Tuning a nanobody against a lancelet THD protein

The target is a THD domain-containing protein from the lancelet Branchiostoma floridae.

Target sequence: MRHKRGHLIIPTDGLYFIYSQLYYRFLNPKQTQSKTYQLIHYTFKQNSYPKPLQIMKSARNTCWSKNVEFGLYTSYQGGVFRLQRGDKIWVAVSNMSMVCLEETSSYFGAFMI

The site consists mostly of strands rich in aromatic residues, including F17, Y19, Y76, Y107 and F111, with a few loop residues alongside.

Starting nanobody: QVQLVESGGGLVQAGDSLRLSCAASGLTFSSLLMGWFRQAPGREREFVASIFPNGQPVYGTDSVKGRFAISRDNAKNTMYLQMNSLKPEDTAVYYCAAPKAGGVRLHKVYWGQGTQVTVSS

A model of the two together, with the target as the first chain:
Amino acid sequence: MRHKRGHLIIPTDGLYFIYSQLYYRFLNPKQTQSKTYQLIHYTFKQNSYPKPLQIMKSARNTCWSKNVEFGLYTSYQGGVFRLQRGDKIWVAVSNMSMVCLEETSSYFGAFMI
Amino acid sequence: QVQLVESGGGLVQAGDSLRLSCAASGLTFSSLLMGWFRQAPGREREFVASIFPNGQPVYGTDSVKGRFAISRDNAKNTMYLQMNSLKPEDTAVYYCAAPKAGGVRLHKVYWGQGTQVTVSS
């Protein structure tokens, strides 16, 4: 499952630095068993073609011991991409319910170099 | 109000090292991605390196990999760029930048005034 956090529309052709940070918090409601969570962090680009292109992906399986009440993880992405006016850029995640939406914890942006 | 102030540039000879500093104020430095960019005369600005709050770096072209190292000191609100084995091609004005954290942002970036690095042969 992928979840989108809004999108940017590129106003001018150019070279862009695209960045995002996602802060995950998940609860371990039972402390008697280890628990595994899959965390996938995507960045997509879509131009006039109908199919989006995955331009960055980070994946992590996180296993927490049975004595840990909750887990924290931050995923970072950054890169330089040539973009055209009208390109749509967005970030997607495998499980949005675990993402903290505080502006200092999770963010996404781009700027022309 | 946000200020980014670069320092540490100068005139050096090929093979020398320099350490650039970017002092930040008016923002929550420890939660921000920070970056270095450079612009040589008559050329487009190019990405040198960036560093996330946890210290994870992203480097630009292969020509800077292995010679430059980005770091940060969150206690001093300062980012650094260690530049080793400098070449005349590294001659440029070096800028630090900090994008605004939070939400979804386009073109919301703060730039420093720049510091000149000149490498003579």

The nanobody's CDR3 loop pairs its backbone with target F108 and A110, CDR2 rests against target Y76, and framework residues cover target F17 and F111. Numbering runs sequentially along each chain rather than following an antibody scheme.

Each trial mutates the parent sequence, meaning the best nanobody so far. All structures and binding changes here are computed, not measured.

1. H107N changes a CDR3 histidine that touches target P11, Y16 and M112. Is the variant a stronger or weaker binder than the parent sequence? Result: Stronger, by prediction, and H107N is kept. Asparagine retains the backbone pairing with target A110 and trades the packing for a hydrogen bond to the target's M112 backbone. A compact polar group may suit this strand edge.

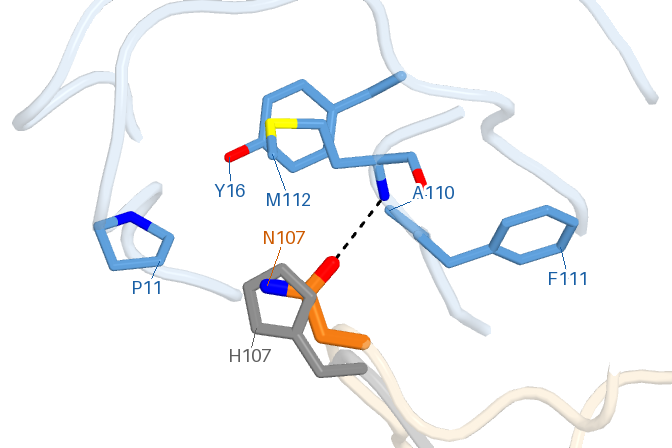
H107N, with the old side chain gray, the new one orange, and target P11, Y16, A110 and M112 blue. Dashes in these pictures mark polar contacts in a single prediction; only those that persist from model to model count as bonds in the text.

2. L33Q replaces a CDR1 leucine lying against target F17 and Y19, while G103E replaces a CDR3 glycine backbone-bonded to target F108. What do they do to affinity? Result: Predicted affinity falls sharply, so both are dropped. The complex cannot be reliably modelled, leaving lost hydrophobic packing and a crowded strand pairing as guesses.

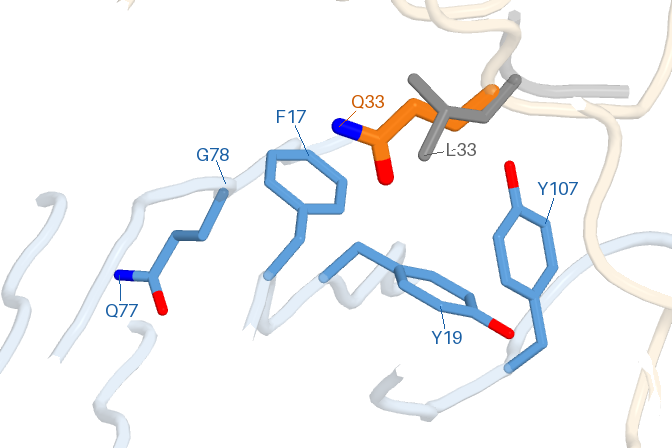
L33Q beside target F17, Y19 and Y107.

3. F52Y alters a CDR2 ring touching target Y76 and Q77, and L106I a CDR3 leucine touching target P11 and A110. Do they disrupt association? Result: No, modelled association is essentially unaffected, and the parent sequence stays. Tyrosine hydrogen-bonds to the target backbone at S20 and Q77, and isoleucine reaches target Y16. The new bonds may only repay the cost of taking a hydroxyl out of water.

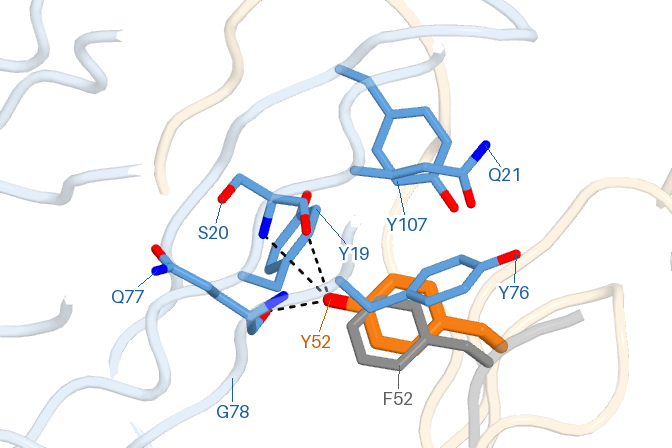
F52Y among target S20, Y76, Q77 and Y107.

4. R105K changes a CDR3 arginine backbone-paired with target F108 and A110, while L106I again changes the leucine on target P11 and A110. Briefly, what happens to binding? Result: It is predicted to suffer, and neither is kept. The pairing survives, but isoleucine shifts from target A110 toward L8, and binder N107 loses its bond to target M112. The loop may sit less well, though neither mutation can be singled out.

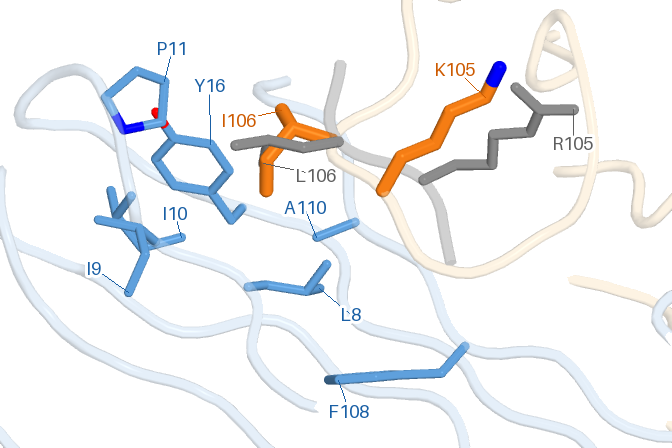
R105K and L106I near target L8, P11, F108 and A110.

5. In CDR2, N54V replaces an asparagine resting on target Y76, and V58N a valine grazing target G78. How does recognition change? Result: Modelled recognition is about the same, so the parent sequence stands. The new asparagine hydrogen-bonds to the target's G78 backbone, while the new valine hardly reaches Y76. Gain and loss may cancel.

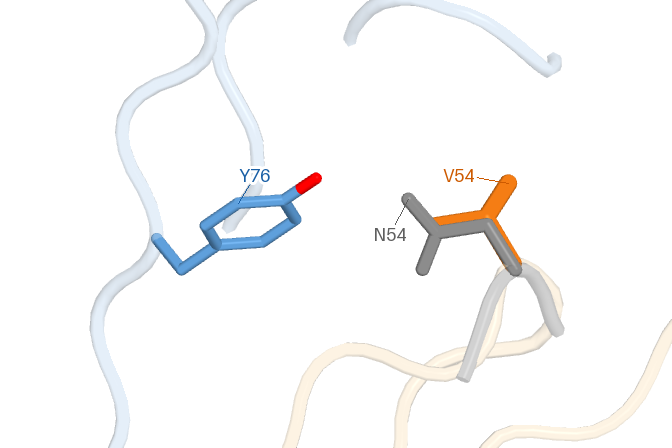
N54V at target Y76, with the old binder overlaid on the new pose.

6. V109F enlarges a CDR3 valine that sits against target F111. Does that make a stronger binder or a weaker one? Result: A weaker one is predicted, and valine stays. Phenylalanine still meets target F111, but framework contacts with target F17, V80 and I113 are lost as others form. The larger ring probably pushes the nanobody into a poorer position.

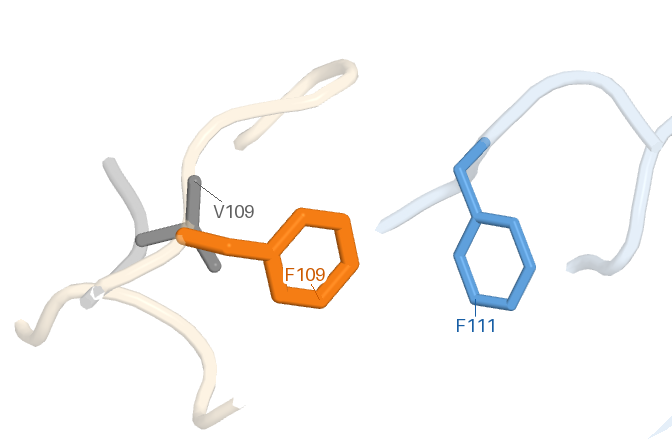
V109F at target F111, with the old binder overlaid on the new pose.

7. V109S puts a small polar residue in place of the same valine on target F111. What does it do to affinity? Result: Computed affinity drops steeply, and the mutation is discarded. Serine still contacts target F111, while binder N107 loses its bond to target M112. A hydroxyl is probably a poor substitute for valine's nonpolar surface against the ring.

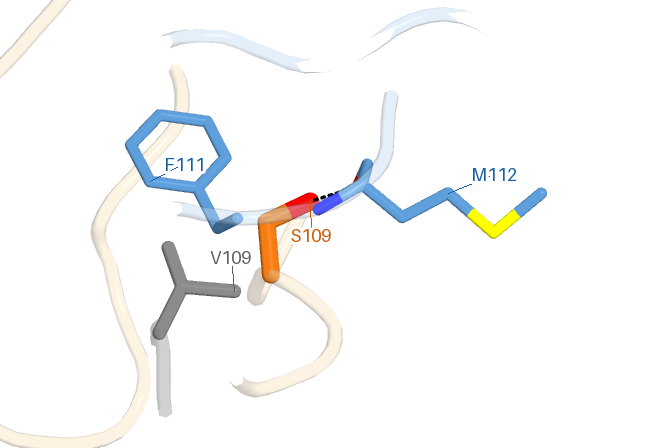
V109S beside target F111 and M112.

8. S31V changes a CDR1 serine that brushes target Y107, and L106N the leucine on target P11 and A110. Is association disrupted? Result: Yes, according to the prediction, so both are dropped. Valine finds no steady partner, and asparagine only skims target Y19 and A110. Losing leucine's hydrophobic packing is a plausible cause, though the mutations are not tested separately.

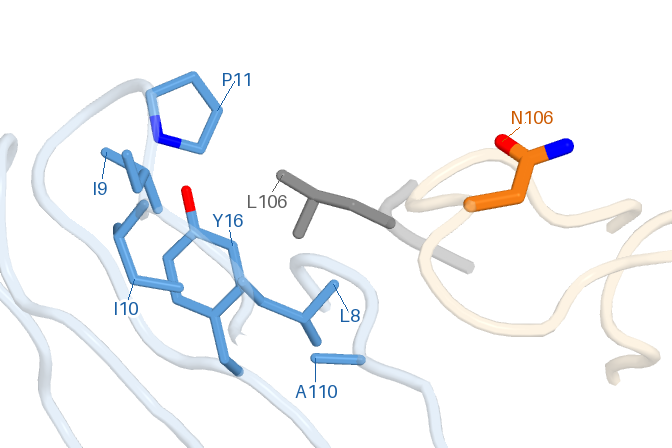
L106N near target L8, P11 and A110.

9. G103L adds bulk to the glycine paired with target F108, while V109G removes the side chain on target F111. In short, how does binding fare? Result: Predicted binding is badly impaired, and neither is kept. Leucine preserves the backbone bond, but glycine scarcely reaches target F111. That fits a need for nonpolar contact there, although leucine's bulk may also cost something.

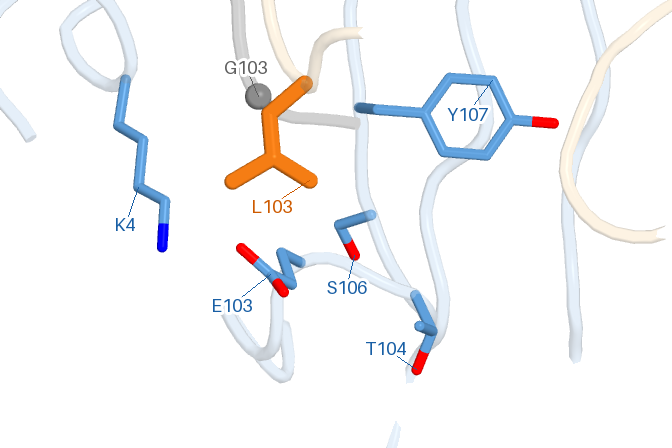
G103L near target E103, T104 and Y107.

10. N54D changes the asparagine on target Y76, and G102I a CDR3 glycine in faint contact with target E103 and Y107. How do they alter recognition? Result: Modelled recognition improves, and both join the parent sequence. Aspartate adds a hydrogen bond to target Y76, and isoleucine settles against target E103 and T104. Either could explain the gain, which comes despite binder N107 losing its bond to target M112.

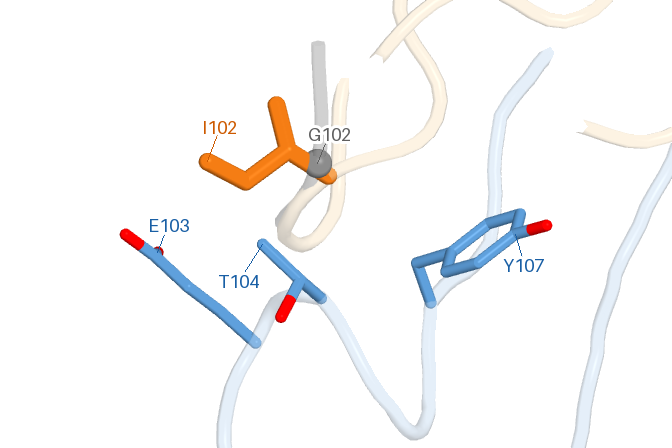
G102I beside target E103, T104 and Y107.

11. I102T swaps that isoleucine on target E103 and T104 for a smaller, more polar residue. Stronger binder or weaker? Result: Neither; predicted binding is comparable, and isoleucine stays. Threonine makes only glancing contact, while binder R105 gains a salt bridge to target E103. The bridge may compensate, or isoleucine's packing may matter little.

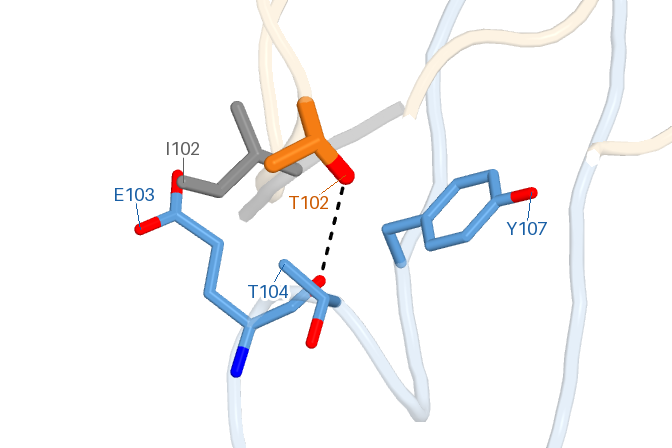
I102T beside target E103, T104 and Y107.

12. V58I extends the valine on target G78, and P99V replaces a CDR3 proline on target Y19 and F111. What happens to affinity? Result: Predicted affinity rises, and both are carried forward. Isoleucine spans target Y76, Q77 and G78, while valine keeps proline's partners. Broader CDR2 packing or a less constrained CDR3 backbone could be responsible.

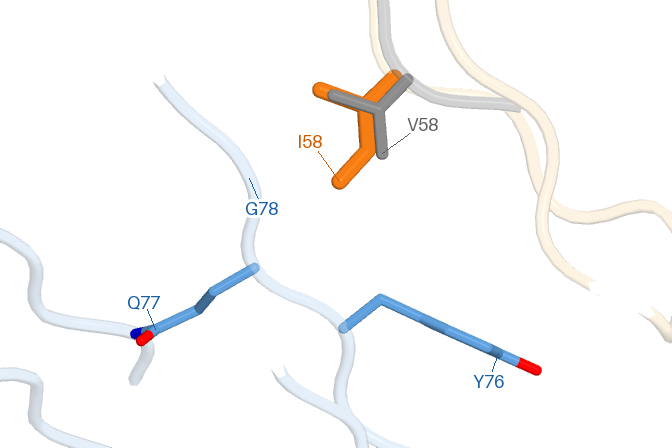
V58I alongside target Y76, Q77 and G78.

13. A101D puts a charge where a CDR3 alanine meets target Y107. Does it disrupt association? Result: Yes, modelled association weakens, and alanine stays. Aspartate loses that packing and just brushes target Y19. Binder V99 also parts from target Y19, and binder G103 from target E103. A carboxylate probably fits poorly among these aromatic rings.

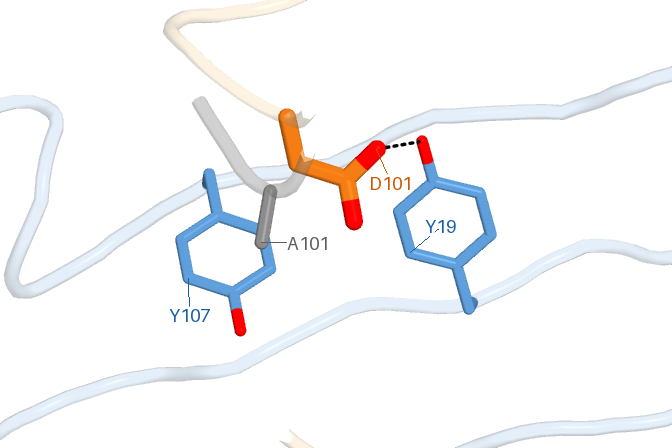
A101D near target Y19 and Y107.

14. S50A changes a CDR2 serine at the fringe of target F17, and G103T the glycine now backbone-bonded to target E103 and F108. Briefly, the effect on binding? Result: It is impaired in the model, so both are dropped. Alanine remains marginal, while threonine loses the bond to target E103. Glycine may allow a backbone shape that threonine resists, though S50A could contribute.

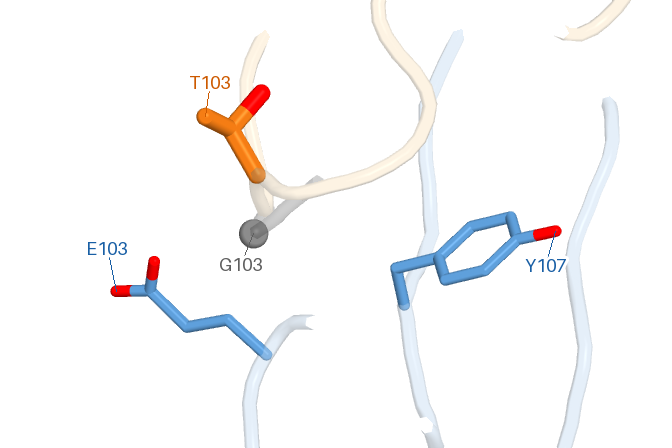
G103T near target E103 and Y107.

15. A101P puts a rigid ring in place of the alanine on target Y107. How does recognition respond? Result: Predicted recognition is effectively unchanged, and the parent sequence stays. Proline keeps the contact with target Y107, suggesting that another small nonpolar residue serves equally well.

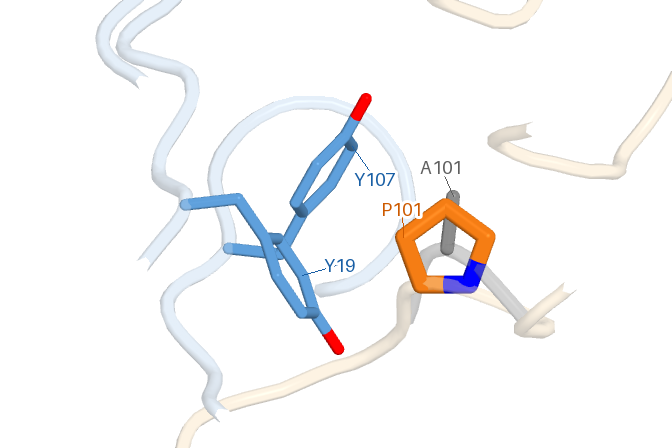
A101P near target Y19 and Y107.

16. A101V enlarges that alanine on target Y107, and V109P replaces the valine on target F111. Is this binder stronger or weaker? Result: Neither; it is expected to bind similarly and is not adopted. The new valine touches target Y19 and Y107, and proline holds target F111, although binder W111 loses that contact. Both positions seem to accept compact nonpolar residues.

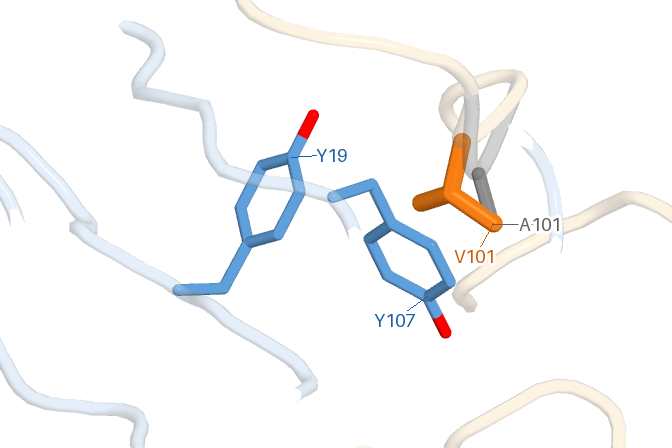
A101V near target Y19 and Y107.

17. Q56L changes a CDR2 glutamine on target Y76, and R105S the arginine backbone-paired with target F108 and A110. Do they disrupt association? Result: No, computed association holds steady, and the parent sequence is retained. Leucine still meets target Y76, and serine keeps the pairing, suggesting that binder position 105 works mainly through its backbone.

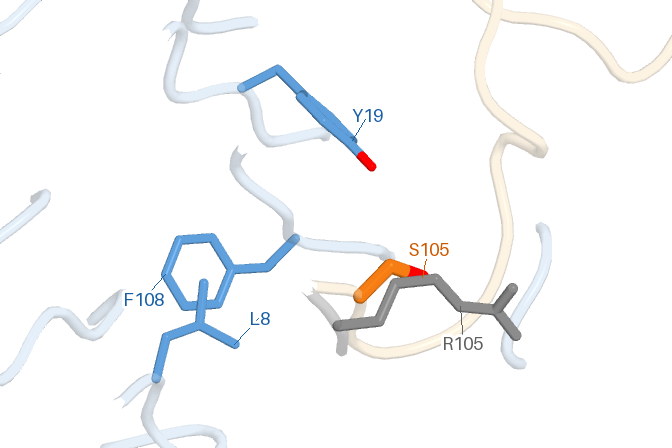
R105S near target L8, Y19 and F108.

The best design carries N54D, V58I, P99V, G102I and H107N. It has a confidently modelled interface and is predicted to bind far better than the starting nanobody.

Final sequence: QVQLVESGGGLVQAGDSLRLSCAASGLTFSSLLMGWFRQAPGREREFVASIFPDGQPIYGTDSVKGRFAISRDNAKNTMYLQMNSLKPEDTAVYYCAAVKAIGVRLNKVYWGQGTQVTVSS

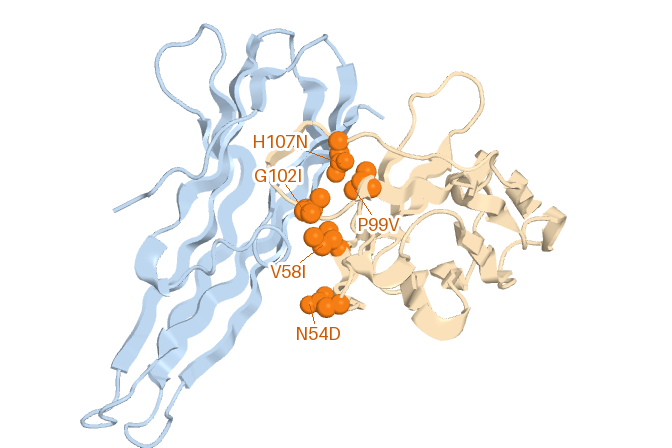
The final complex, with the target pale blue, the nanobody pale orange and the mutated side chains as orange spheres.

What does this target want? The predictions favor a CDR3 that pairs its backbone with target E103, F108 and A110 through binder positions 103, 105 and 107, with asparagine preferred over histidine at 107. Around that pairing, binder L33, F37, F47, V99 and W111 cover the aromatic patch of target F17, Y19 and F111. In CDR2, an aromatic ring at 52, aspartate at 54 and isoleucine at 58 surround target Y76, although the gains with N54D and V58I are shared with G102I and P99V, respectively.

The predictions also favor compact nonpolar side chains at binder 101 and 109, facing target Y107 and F111. Avoid a negative charge at the first, and a bulky ring or small polar residue at the second. Keeping binder L33, G103 and a hydrophobic residue at 106 looks prudent too, though that evidence comes only from paired mutations.